The target was a helix-turn-helix domain protein from Planctomycetota, and the sequence used may represent a single domain of it. The binder was a 122-residue nanobody (VHH).

Target sequence: MPKLSQYLTIKEAAEYLGVSQNTLRNWGRDQKIPMHRNPINGYRLFRKSDLDEILNATGQPVTAKYGTKPR

Starting nanobody: QVQLQESGGGLVQAGGSLRLSCAVSGSSSLILSLDWYRQAPGKQRELVASLRLFYGATYADSVKGRFTITRDNAKNTVYLQMNSLKPEDTAVYYCHASILTYGARLHSEDYWGQGTQVTVSS

The two are predicted to dock like this:
């Protein structure tokens, strides 16, 4: 079974990455980072494990704020 | 900083094949995509192929089925295999990288190689 994933809203993901919501919207639109849509309300969703992978690859420590396990 | 070095261009007859290489060096940042663009004389630069970290390969309609983009992670090199070449494929081909980096904040940057000439004779 794949590991269950935590998802963040645009606001939560932007805060987690330290970028503006508009920057994050543009990155999702341009397929620079993985983005999903809530099928009920259409809200942008970001899988936390993907964001952790991005932060780790850029040399940023994965924070414990969202309960992220170390890689 | 990231540096991109293309090689493998040259003169080839129509119907022939060529493989372009782009060596990527100097990166300590996350590469979001590695791409090939081309620019023919008198035309605008156009995207030919893109290898995106999270979404895989995509191609311009004019090259689908003939061109293949791949990456060798061990060599930090991206390739463009060009088969069934046509005179209209004649152009300068540029390697491009979109990277994500952390400075004062997380942001994206674009890097370009100097280009390599591909000439397809009829």
């Amino acid at each position: 079974m794949p590991k269950l994933s935590q998802y963040l809203t645009i606001k939560e993901a932007a805060e987690y990455l330290g970028v503006s919501q508009n920057t994050l919207r543009n990155w999702g639109r341009d397929q620079k980072i993985p983005m999903h849509r809530n099928p009920i309300n259409g809200y942008r969703l970001f899988r936390k494990s993907d964001l952790d992978e991005i932060l780790n690859a850029t040399g940023q420590p994965v924070t414990a704020k969202y309960g992220t396990k170390p890689r | 900083q990231v540096q991109l070095q293309e090689s493998g261009g040259g003169l080839v007859q129509a119907g022939g094949s060529l493989r372009l290489s782009c060596a990527v060096s100097g990166s300590s940042s996350l590469i979001l995509s590695l791409d090939w663009y081309r620019q023919a004389p008198g035309k605008q630069r156009e995207l030919v192929a893109s290898l995106r970290l999270f979404y895989g390969a995509t191609y311009a309609d004019s090259v689908k089925g003939r061109f293949t983009i791949t990456r060798d992670n061990a060599k930090n090199t991206v390739y463009l295999q060009m088969n069934s070449l046509k005179p209209e494929d004649t152009a300068v081909y540029y390697c491009h990288a979109s990277i994500l980096t952390y400075g004062a904040r997380l942001h994206s940057e674009d890097y370009w190689g100097q280009g390599t000439q591909v000439t397809v004779s009829s």

The site on the target combined helical residues, including Leu17, Trp27, Glu53, Ile54, Ala57 and Thr58, with a loop running from Gln31 to Met35. All three of the nanobody's binding loops (CDR1, CDR2 and CDR3) reached it. Residues are numbered sequentially along each chain, not by an antibody scheme, and changes always refer to the binder.

All structures, and all gains, losses and neutral effects, were computed rather than measured. Each mutant was made from, and compared with, the best design up to that point, called the baseline.

## Arg52Lys and Gly103Arg

Binder Arg52 in CDR2 hydrogen-bonded to target Gln31, while Gly103 in CDR3 had no persistent contact. Under Arg52Lys and Gly103Arg, predicted binding was better, and this mutant became the baseline.

Lys52 lay against target Gln31 without the hydrogen bond, Arg103 formed no lasting contact, and binder Leu106 left target Val19. These contacts did not explain the gain, which could not be assigned to either change.

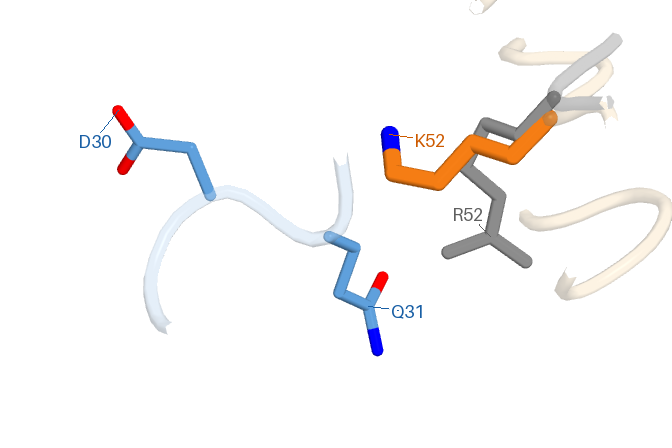
Arg52Lys beside target Asp30 and Gln31, with the old side chain gray, the new one orange and target residues blue. Throughout, dashed lines are the polar contacts of just the one model drawn; a bond that most other predictions lack is treated as absent in the text.

## Leu30Ile and Phe54His

Binder Leu30 in CDR1 rested on target Ile54, Ala57 and Thr58, and Phe54 in CDR2 covered target Ile33, Pro34 and Ile54. With Leu30Ile and Phe54His, computed affinity was far lower than the baseline's, and neither change was kept.

The complex could not be modelled reliably. Histidine is smaller and more polar than phenylalanine and may have suited the nonpolar patch poorly, although the altered branching at position 30 could also have contributed.

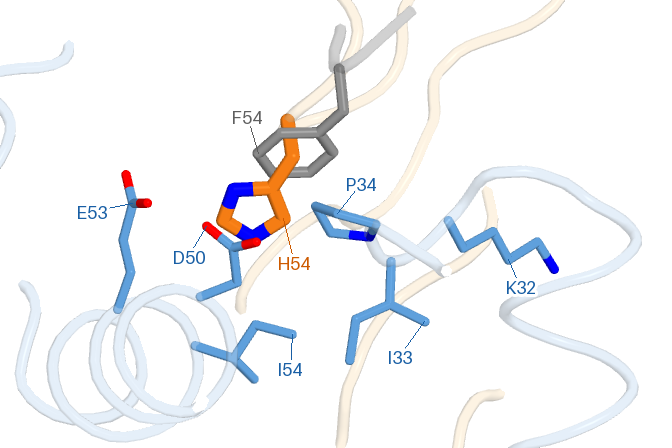
Phe54His with target Ile33, Pro34, Ile54 and their neighbors.

## Tyr55Pro and Ser108Arg

Binder Tyr55 in CDR2 contacted target Gln31 and Pro34 and hydrogen-bonded to the backbone of Met35. Ser108 in CDR3 touched target Trp27 and hydrogen-bonded to Lys32. Tyr55Pro and Ser108Arg left the binder's predicted hold far looser, so the baseline stood.

No dependable binding arrangement emerged. Proline removed the aromatic ring and would restrict the loop backbone, while arginine would bring a positive charge near target Lys32. Either could have been responsible.

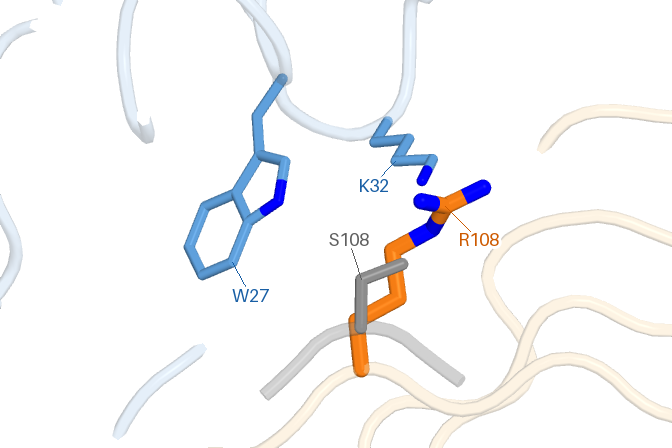
Ser108Arg near target Trp27 and Lys32, with the mutant laid onto the earlier design's pose.

## Ser98Tyr and Leu106Ile

In CDR3, binder Ser98 only grazed target Lys32, and Leu106 lay against target Leu17, Trp27 and Thr58. Modelled binding after Ser98Tyr and Leu106Ile was about the same, and the changes were not adopted.

The binder shifted. Tyr98 contacted target Trp27 and Lys32 and hydrogen-bonded to the former, while Ile106 touched target Leu17 and Val19. Binder Ser33 and Lys52 gained hydrogen bonds, but Tyr55 lost its backbone bond and Ser108 lost its contacts. The gains and losses appeared to cancel.

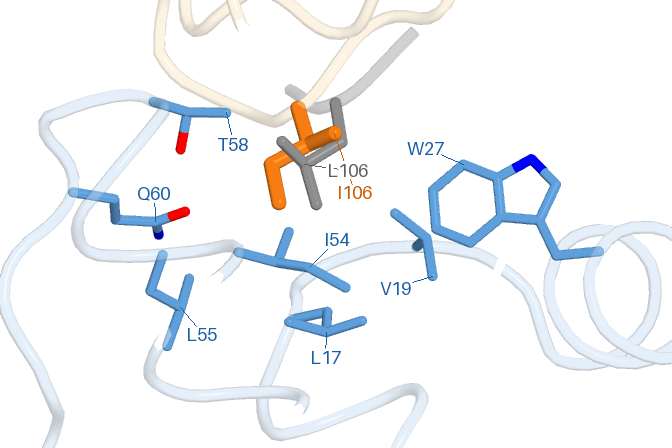
Leu106Ile among target Leu17, Val19, Trp27, Thr58 and nearby residues.

## Ser29Gly

Binder Ser29 in CDR1 made no consistent contact with the target. The binder with Ser29Gly was expected to bind more avidly than the baseline, and replaced it.

Gly29 made no consistent contact either. Glycine permits backbone angles that other residues disfavor, so it may have helped the loop position the adjacent Leu30, but the contacts offered no direct explanation.

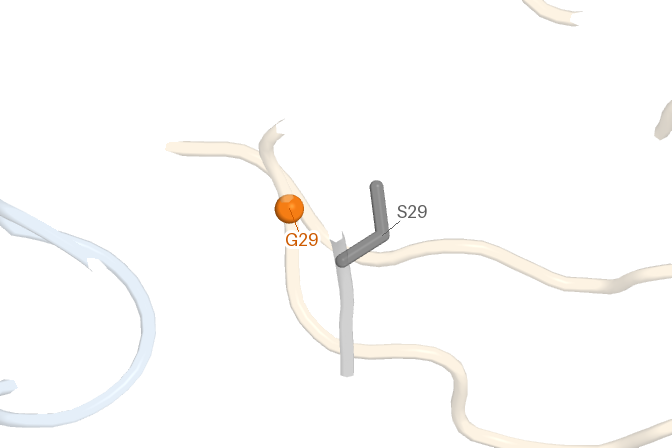
Ser29Gly, with no target residue close enough to be drawn.

## Tyr55Ser and Tyr102Arg

Binder Tyr55 still met target Gln31, Pro34 and the Met35 backbone, while Tyr102 in CDR3 rested on target Thr58. When Tyr55Ser and Tyr102Arg were introduced, predicted binding was greatly weakened, and both were discarded.

The binder could not be placed with confidence. Losing the broad surfaces of both aromatic rings was a plausible cause, although their separate contributions were unresolved.

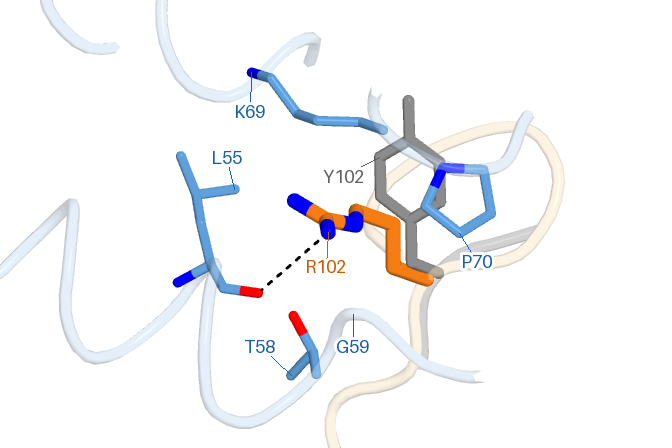
Tyr102Arg with target Leu55, Thr58, Gly59, Lys69 and Pro70.

## Ser98Asp and Ser108Thr

Binder Ser98 lay at the edge of contact with target Lys32, and Ser108 hydrogen-bonded to that lysine while touching target Trp27. Under Ser98Asp and Ser108Thr, computed binding was better, and both changes entered the baseline.

The binder moved, and Asp98 formed a salt bridge with target Lys32. Thr108 stayed against target Trp27 without the hydrogen bond, and binder Tyr102 left target Thr58. Charge pairing was a likely source of the gain, though threonine's added methyl group may also have helped.

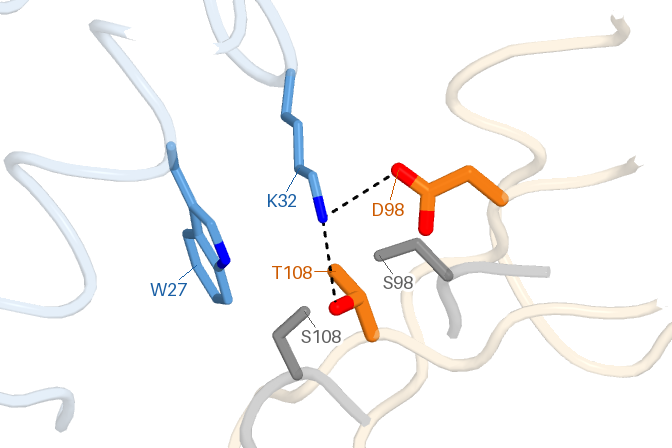
Ser98Asp and Ser108Thr beside target Trp27 and Lys32.

## Gly26Arg and Phe54Arg

Binder Gly26 in CDR1 had no regular target contact, whereas Phe54 sat on target Ile33, Pro34 and Ile54. The predicted affinity of the Gly26Arg and Phe54Arg mutant was far lower, leaving the baseline in place.

Arg26 remained uninvolved. In a shifted arrangement, Arg54 kept target Pro34 and formed salt bridges with Asp50 and Glu53, but lost both isoleucines. Binder Tyr55 also left target Pro34. The charge pairs apparently could not replace nonpolar packing, although losing Gly26 might also have disturbed CDR1.

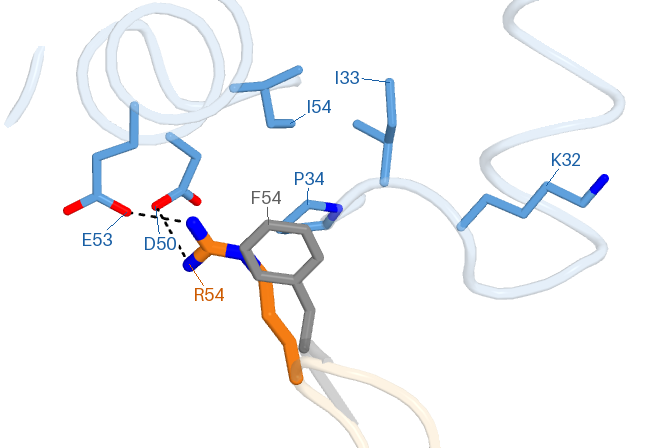
Phe54Arg with target Ile33, Pro34, Asp50, Glu53 and Ile54.

## Leu53His and Thr101Val

Neither binder Leu53 in CDR2 nor Thr101 in CDR3 engaged the target steadily. Leu53His and Thr101Val left the modelled hold tighter, and this mutant became the baseline.

His53 hydrogen-bonded to target Glu53, while Val101 only brushed target Thr58. As the binder shifted, its Phe54 gained contact with target Glu53, and its Leu100 exchanged target Thr58 for Ile54. Binder Tyr55 lost its backbone bond, and Leu106 left target Trp27. Giving the glutamate a hydrogen-bond partner plausibly helped, but this mutant did not separate the two changes.

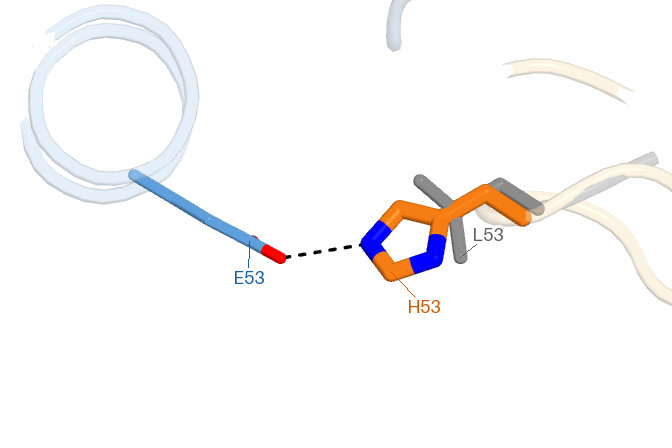
Leu53His beside target Glu53.

## Gly29His and Leu100Thr

Binder Gly29 now lightly touched target Ala57 and Thr58, and Leu100 in CDR3 lay against target Trp27 and Ile54. Predicted binding after Gly29His and Leu100Thr was weaker, and neither was retained.

His29 remained marginal, while Thr100 lost target Trp27 and scarcely reached Ile54. Binder Leu30 left target Ala57, although Tyr102 and Leu106 gained contacts. Threonine was probably too short and polar to replace leucine, and the loss of glycine may have added to the cost.

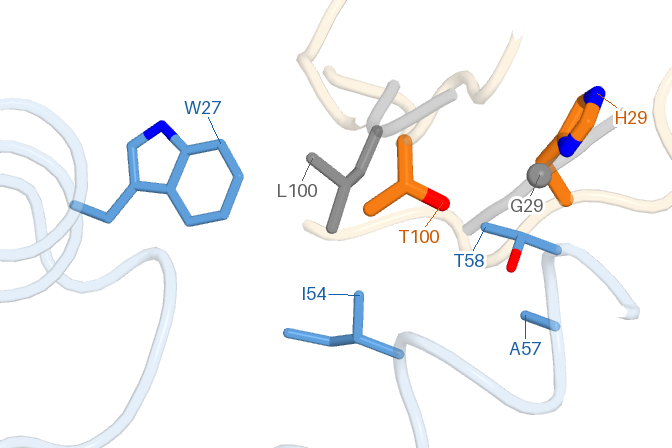
Gly29His and Leu100Thr with target Trp27, Ile54, Ala57 and Thr58.

## Gly29Ser and Asp98Pro

Binder Gly29 skimmed target Ala57 and Thr58, and Asp98 paired with target Lys32. The binder with Gly29Ser and Asp98Pro was expected to bind less avidly, so the baseline was kept.

Ser29 just reached target Ala57, and Pro98 had no stable contact. Binder Tyr55 regained its backbone bond and Leu100 reached target Thr58, evidently without compensating. Both losing the salt bridge and undoing the earlier Ser29Gly gain could have contributed.

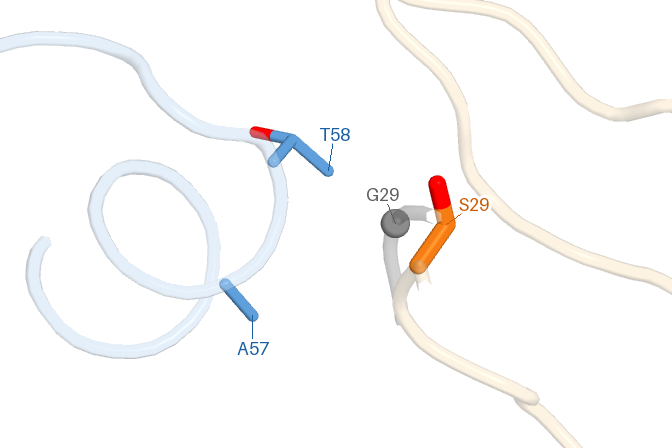
Gly29Ser near target Ala57 and Thr58.

## Leu30Pro and Asp98Ser

Binder Leu30 contacted target Ile54 and Ala57, while Asp98 held the salt bridge to target Lys32. When Leu30Pro and Asp98Ser were introduced, computed binding was greatly weakened, and the mutant was set aside.

Pro30 touched target Ala57 and Thr58 but no longer Ile54, and Ser98 made only glancing contact with target Lys32. Binder Leu100 replaced Leu106 against target Thr58. The drop probably reflected some combination of lost nonpolar packing, a constrained CDR1 and the missing charge pair.

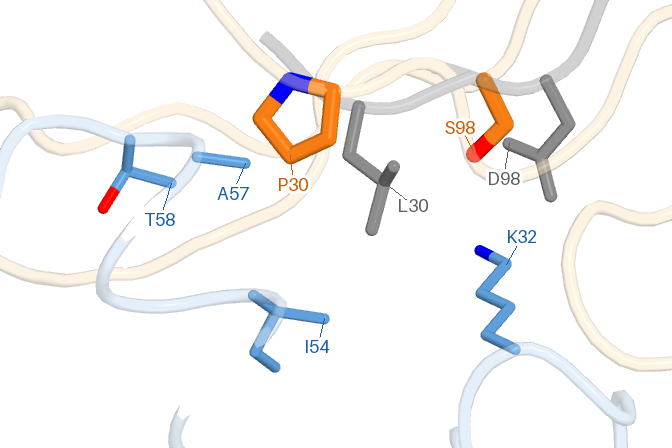
Leu30Pro and Asp98Ser with target Lys32, Ile54, Ala57 and Thr58.

## Phe54Gly and Tyr55Ile

Binder Phe54 spanned target Ile33, Pro34, Glu53 and Ile54, and Tyr55 lay against target Gln31 and Pro34. Under Phe54Gly and Tyr55Ile, predicted binding was far worse, and the baseline was unchanged.

Gly54 had no lasting contact, and Ile55 kept only target Gln31, so neither covered Pro34. New contacts from binder Tyr102 and Leu106 apparently could not offset the loss of the CDR2 rings.

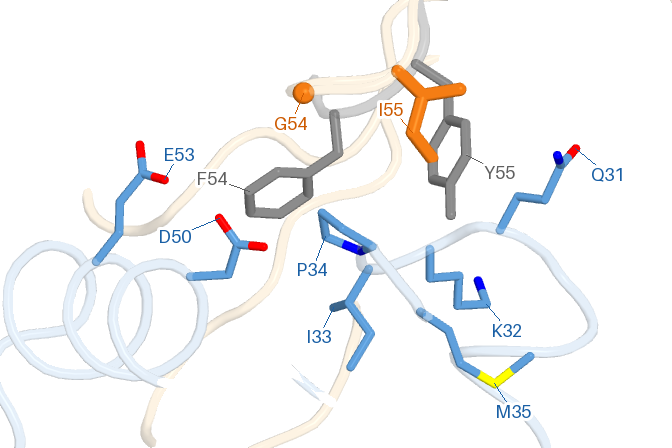
Phe54Gly and Tyr55Ile with target Gln31 through Met35, Asp50 and Glu53.

## Phe54Tyr and Asp98Tyr

Binder Phe54 occupied the patch formed by target Ile33, Pro34, Glu53 and Ile54, and Asp98 paired with target Lys32. With Phe54Tyr and Asp98Tyr, modelled affinity was far lower, and both changes were dropped.

Tyr54 kept the nonpolar contacts but lost target Glu53, and Tyr98 touched target Lys32 without a salt bridge. The binder shifted: Lys52 and Tyr55 gained hydrogen bonds, His53 lost its own, and Leu100 moved from target Ile54 to Thr58. Tyr98 had appeared in a neutral mutant, but it then replaced serine. Here it removed a charge pair, while the added hydroxyl at position 54 may have displaced CDR2.

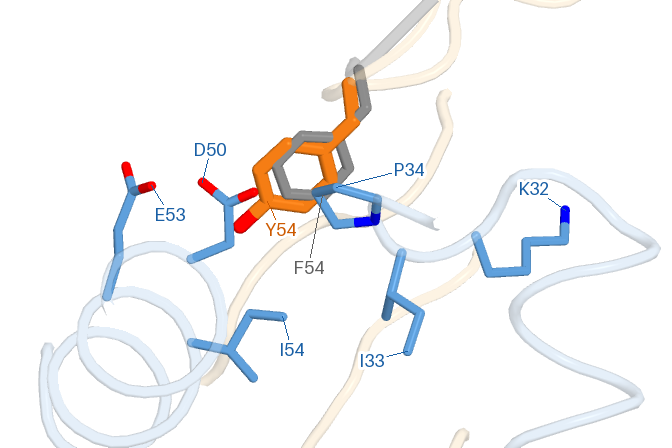
Phe54Tyr with target Ile33, Pro34, Glu53, Ile54 and their neighbors.

## Gly29Asn and Tyr102Asn

Binder Gly29 bordered target Ala57 and Thr58, and Tyr102 now rested on target Gln60. Gly29Asn and Tyr102Asn left the predicted hold far looser, and were not carried forward.

Asn29 grazed target Ala57, and Asn102 contacted target Thr58 instead of Gln60. Binder Leu100 and Leu106 gained contacts, so the contacts did not readily explain the size of the loss. Removing the aromatic ring or the flexible glycine could have been responsible.

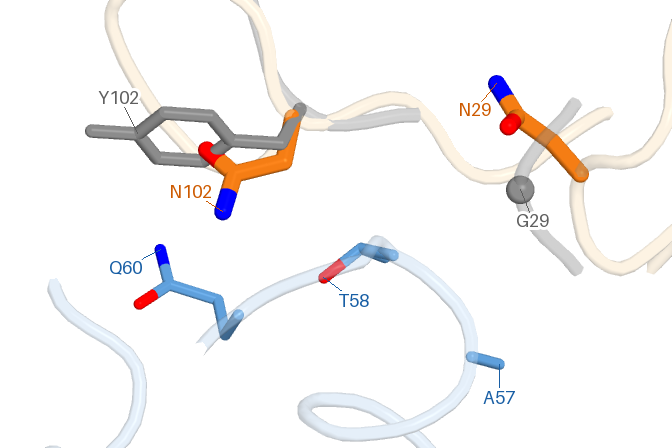
Gly29Asn and Tyr102Asn with target Ala57, Thr58 and Gln60.

## Leu32Asn

Binder Leu32 in CDR1 lay against target Lys32. Computed binding after Leu32Asn was far weaker, and leucine was retained.

Asn32 still touched the lysine, and binder Asp98 and Leu106 even gained contacts. Because this was the only change, the loss belonged to position 32. Leucine may have matched the lysine's hydrocarbon stem or supported the binder's own loops in a way that polar asparagine could not.

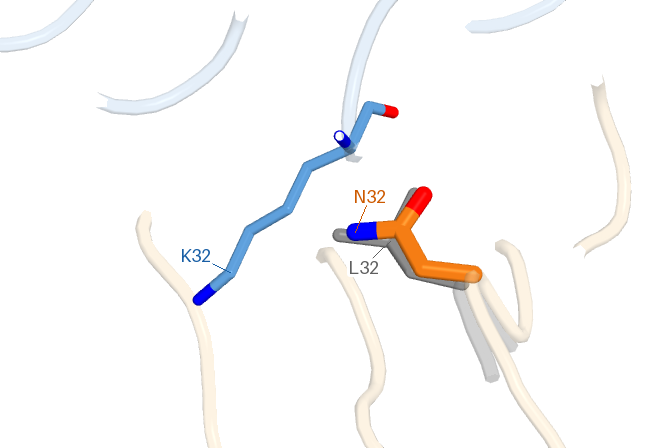
Leu32Asn beside target Lys32.

## Phe54Ile and Thr108Gly

Binder Phe54 contacted target Ile33, Pro34, Glu53 and Ile54, and Thr108 touched target Trp27. The binder with Phe54Ile and Thr108Gly was expected to bind far less avidly, so the baseline remained.

No trustworthy model of the complex was obtained. Isoleucine is nonpolar but lacks a flat ring, suggesting that shape mattered at position 54. However, glycine also removed the side chain that had faced target Trp27.

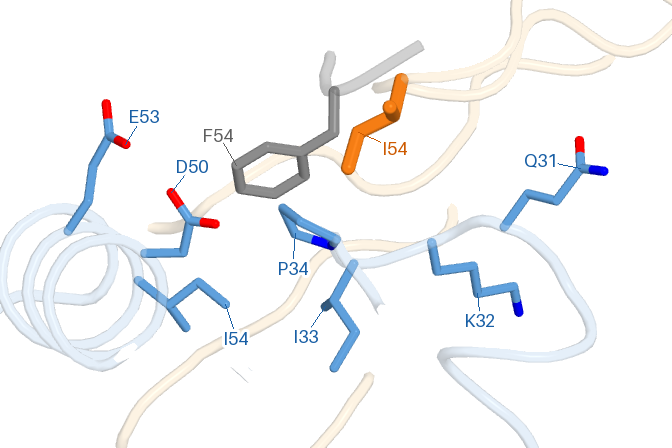
Phe54Ile with target Ile33, Pro34, Glu53, Ile54 and surrounding residues.

## His53Leu

Binder His53 hydrogen-bonded to target Glu53. When His53Leu was introduced, predicted binding was weakened, and histidine was kept.

Leu53 made no steady contact. Binder Phe54 left target Glu53, Leu100 returned from target Ile54 to Thr58, and Tyr55 and Leu106 recovered their earlier contacts. Since Val101 remained, this reversion isolated a benefit of His53, probably through its hydrogen bond and the packing that accompanied it.

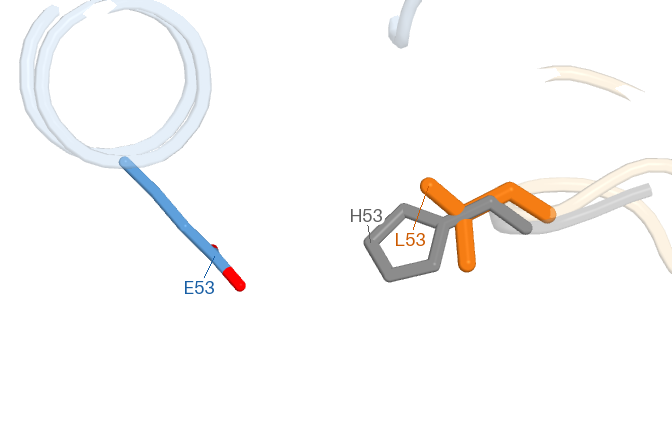
His53Leu beside target Glu53.

## The best design and what the predictions favored

The best design carried Ser29Gly, Arg52Lys, Leu53His, Ser98Asp, Thr101Val, Gly103Arg and Ser108Thr. It was predicted to bind far better than the starting nanobody, and its interface was modelled with confidence.

Final nanobody: QVQLQESGGGLVQAGGSLRLSCAVSGSSGLILSLDWYRQAPGKQRELVASLKHFYGATYADSVKGRFTITRDNAKNTVYLQMNSLKPEDTAVYYCHADILVYRARLHTEDYWGQGTQVTVSS

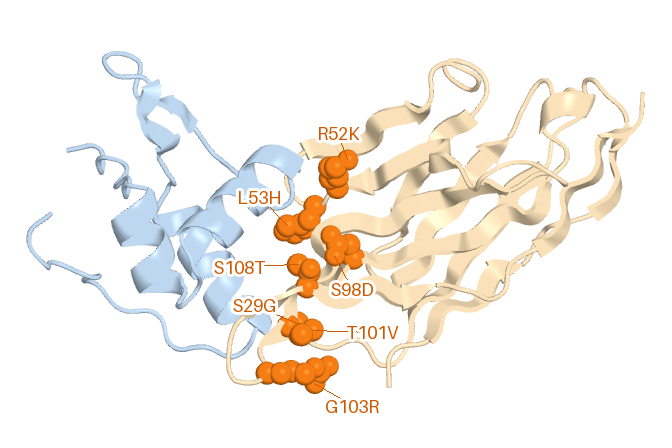
The whole final complex, with the target pale blue, the binder pale orange and side chains that differ from the start shown as orange spheres.

The predictions favored aromatic cover of the target loop, with binder Phe54 on target Ile33, Pro34 and Ile54, and binder Tyr55 on target Gln31 and Pro34. Every mutant replacing either ring fared far worse, although each carried a second change. Around these, they favored binder leucines at position 30 against target Ile54 and Ala57, at 32 against target Lys32, and at 100 against target Trp27 and Ile54. Binder Tyr102 on target Gln60, Thr108 on target Trp27, and Leu106 on target Leu17 and Thr58 completed the CDR3 packing, with isoleucine at 106 tolerated in one paired mutant.

The favored polar partners were binder His53 for target Glu53 and binder Asp98 for target Lys32, together with a flexible glycine at binder position 29. Single changes confirmed the predicted preferences only for Gly29, Leu32 and His53. The predictions argued against small or polar replacements for the packing residues, prolines at the binder loop positions tried, and giving up nonpolar cover in exchange for new salt bridges.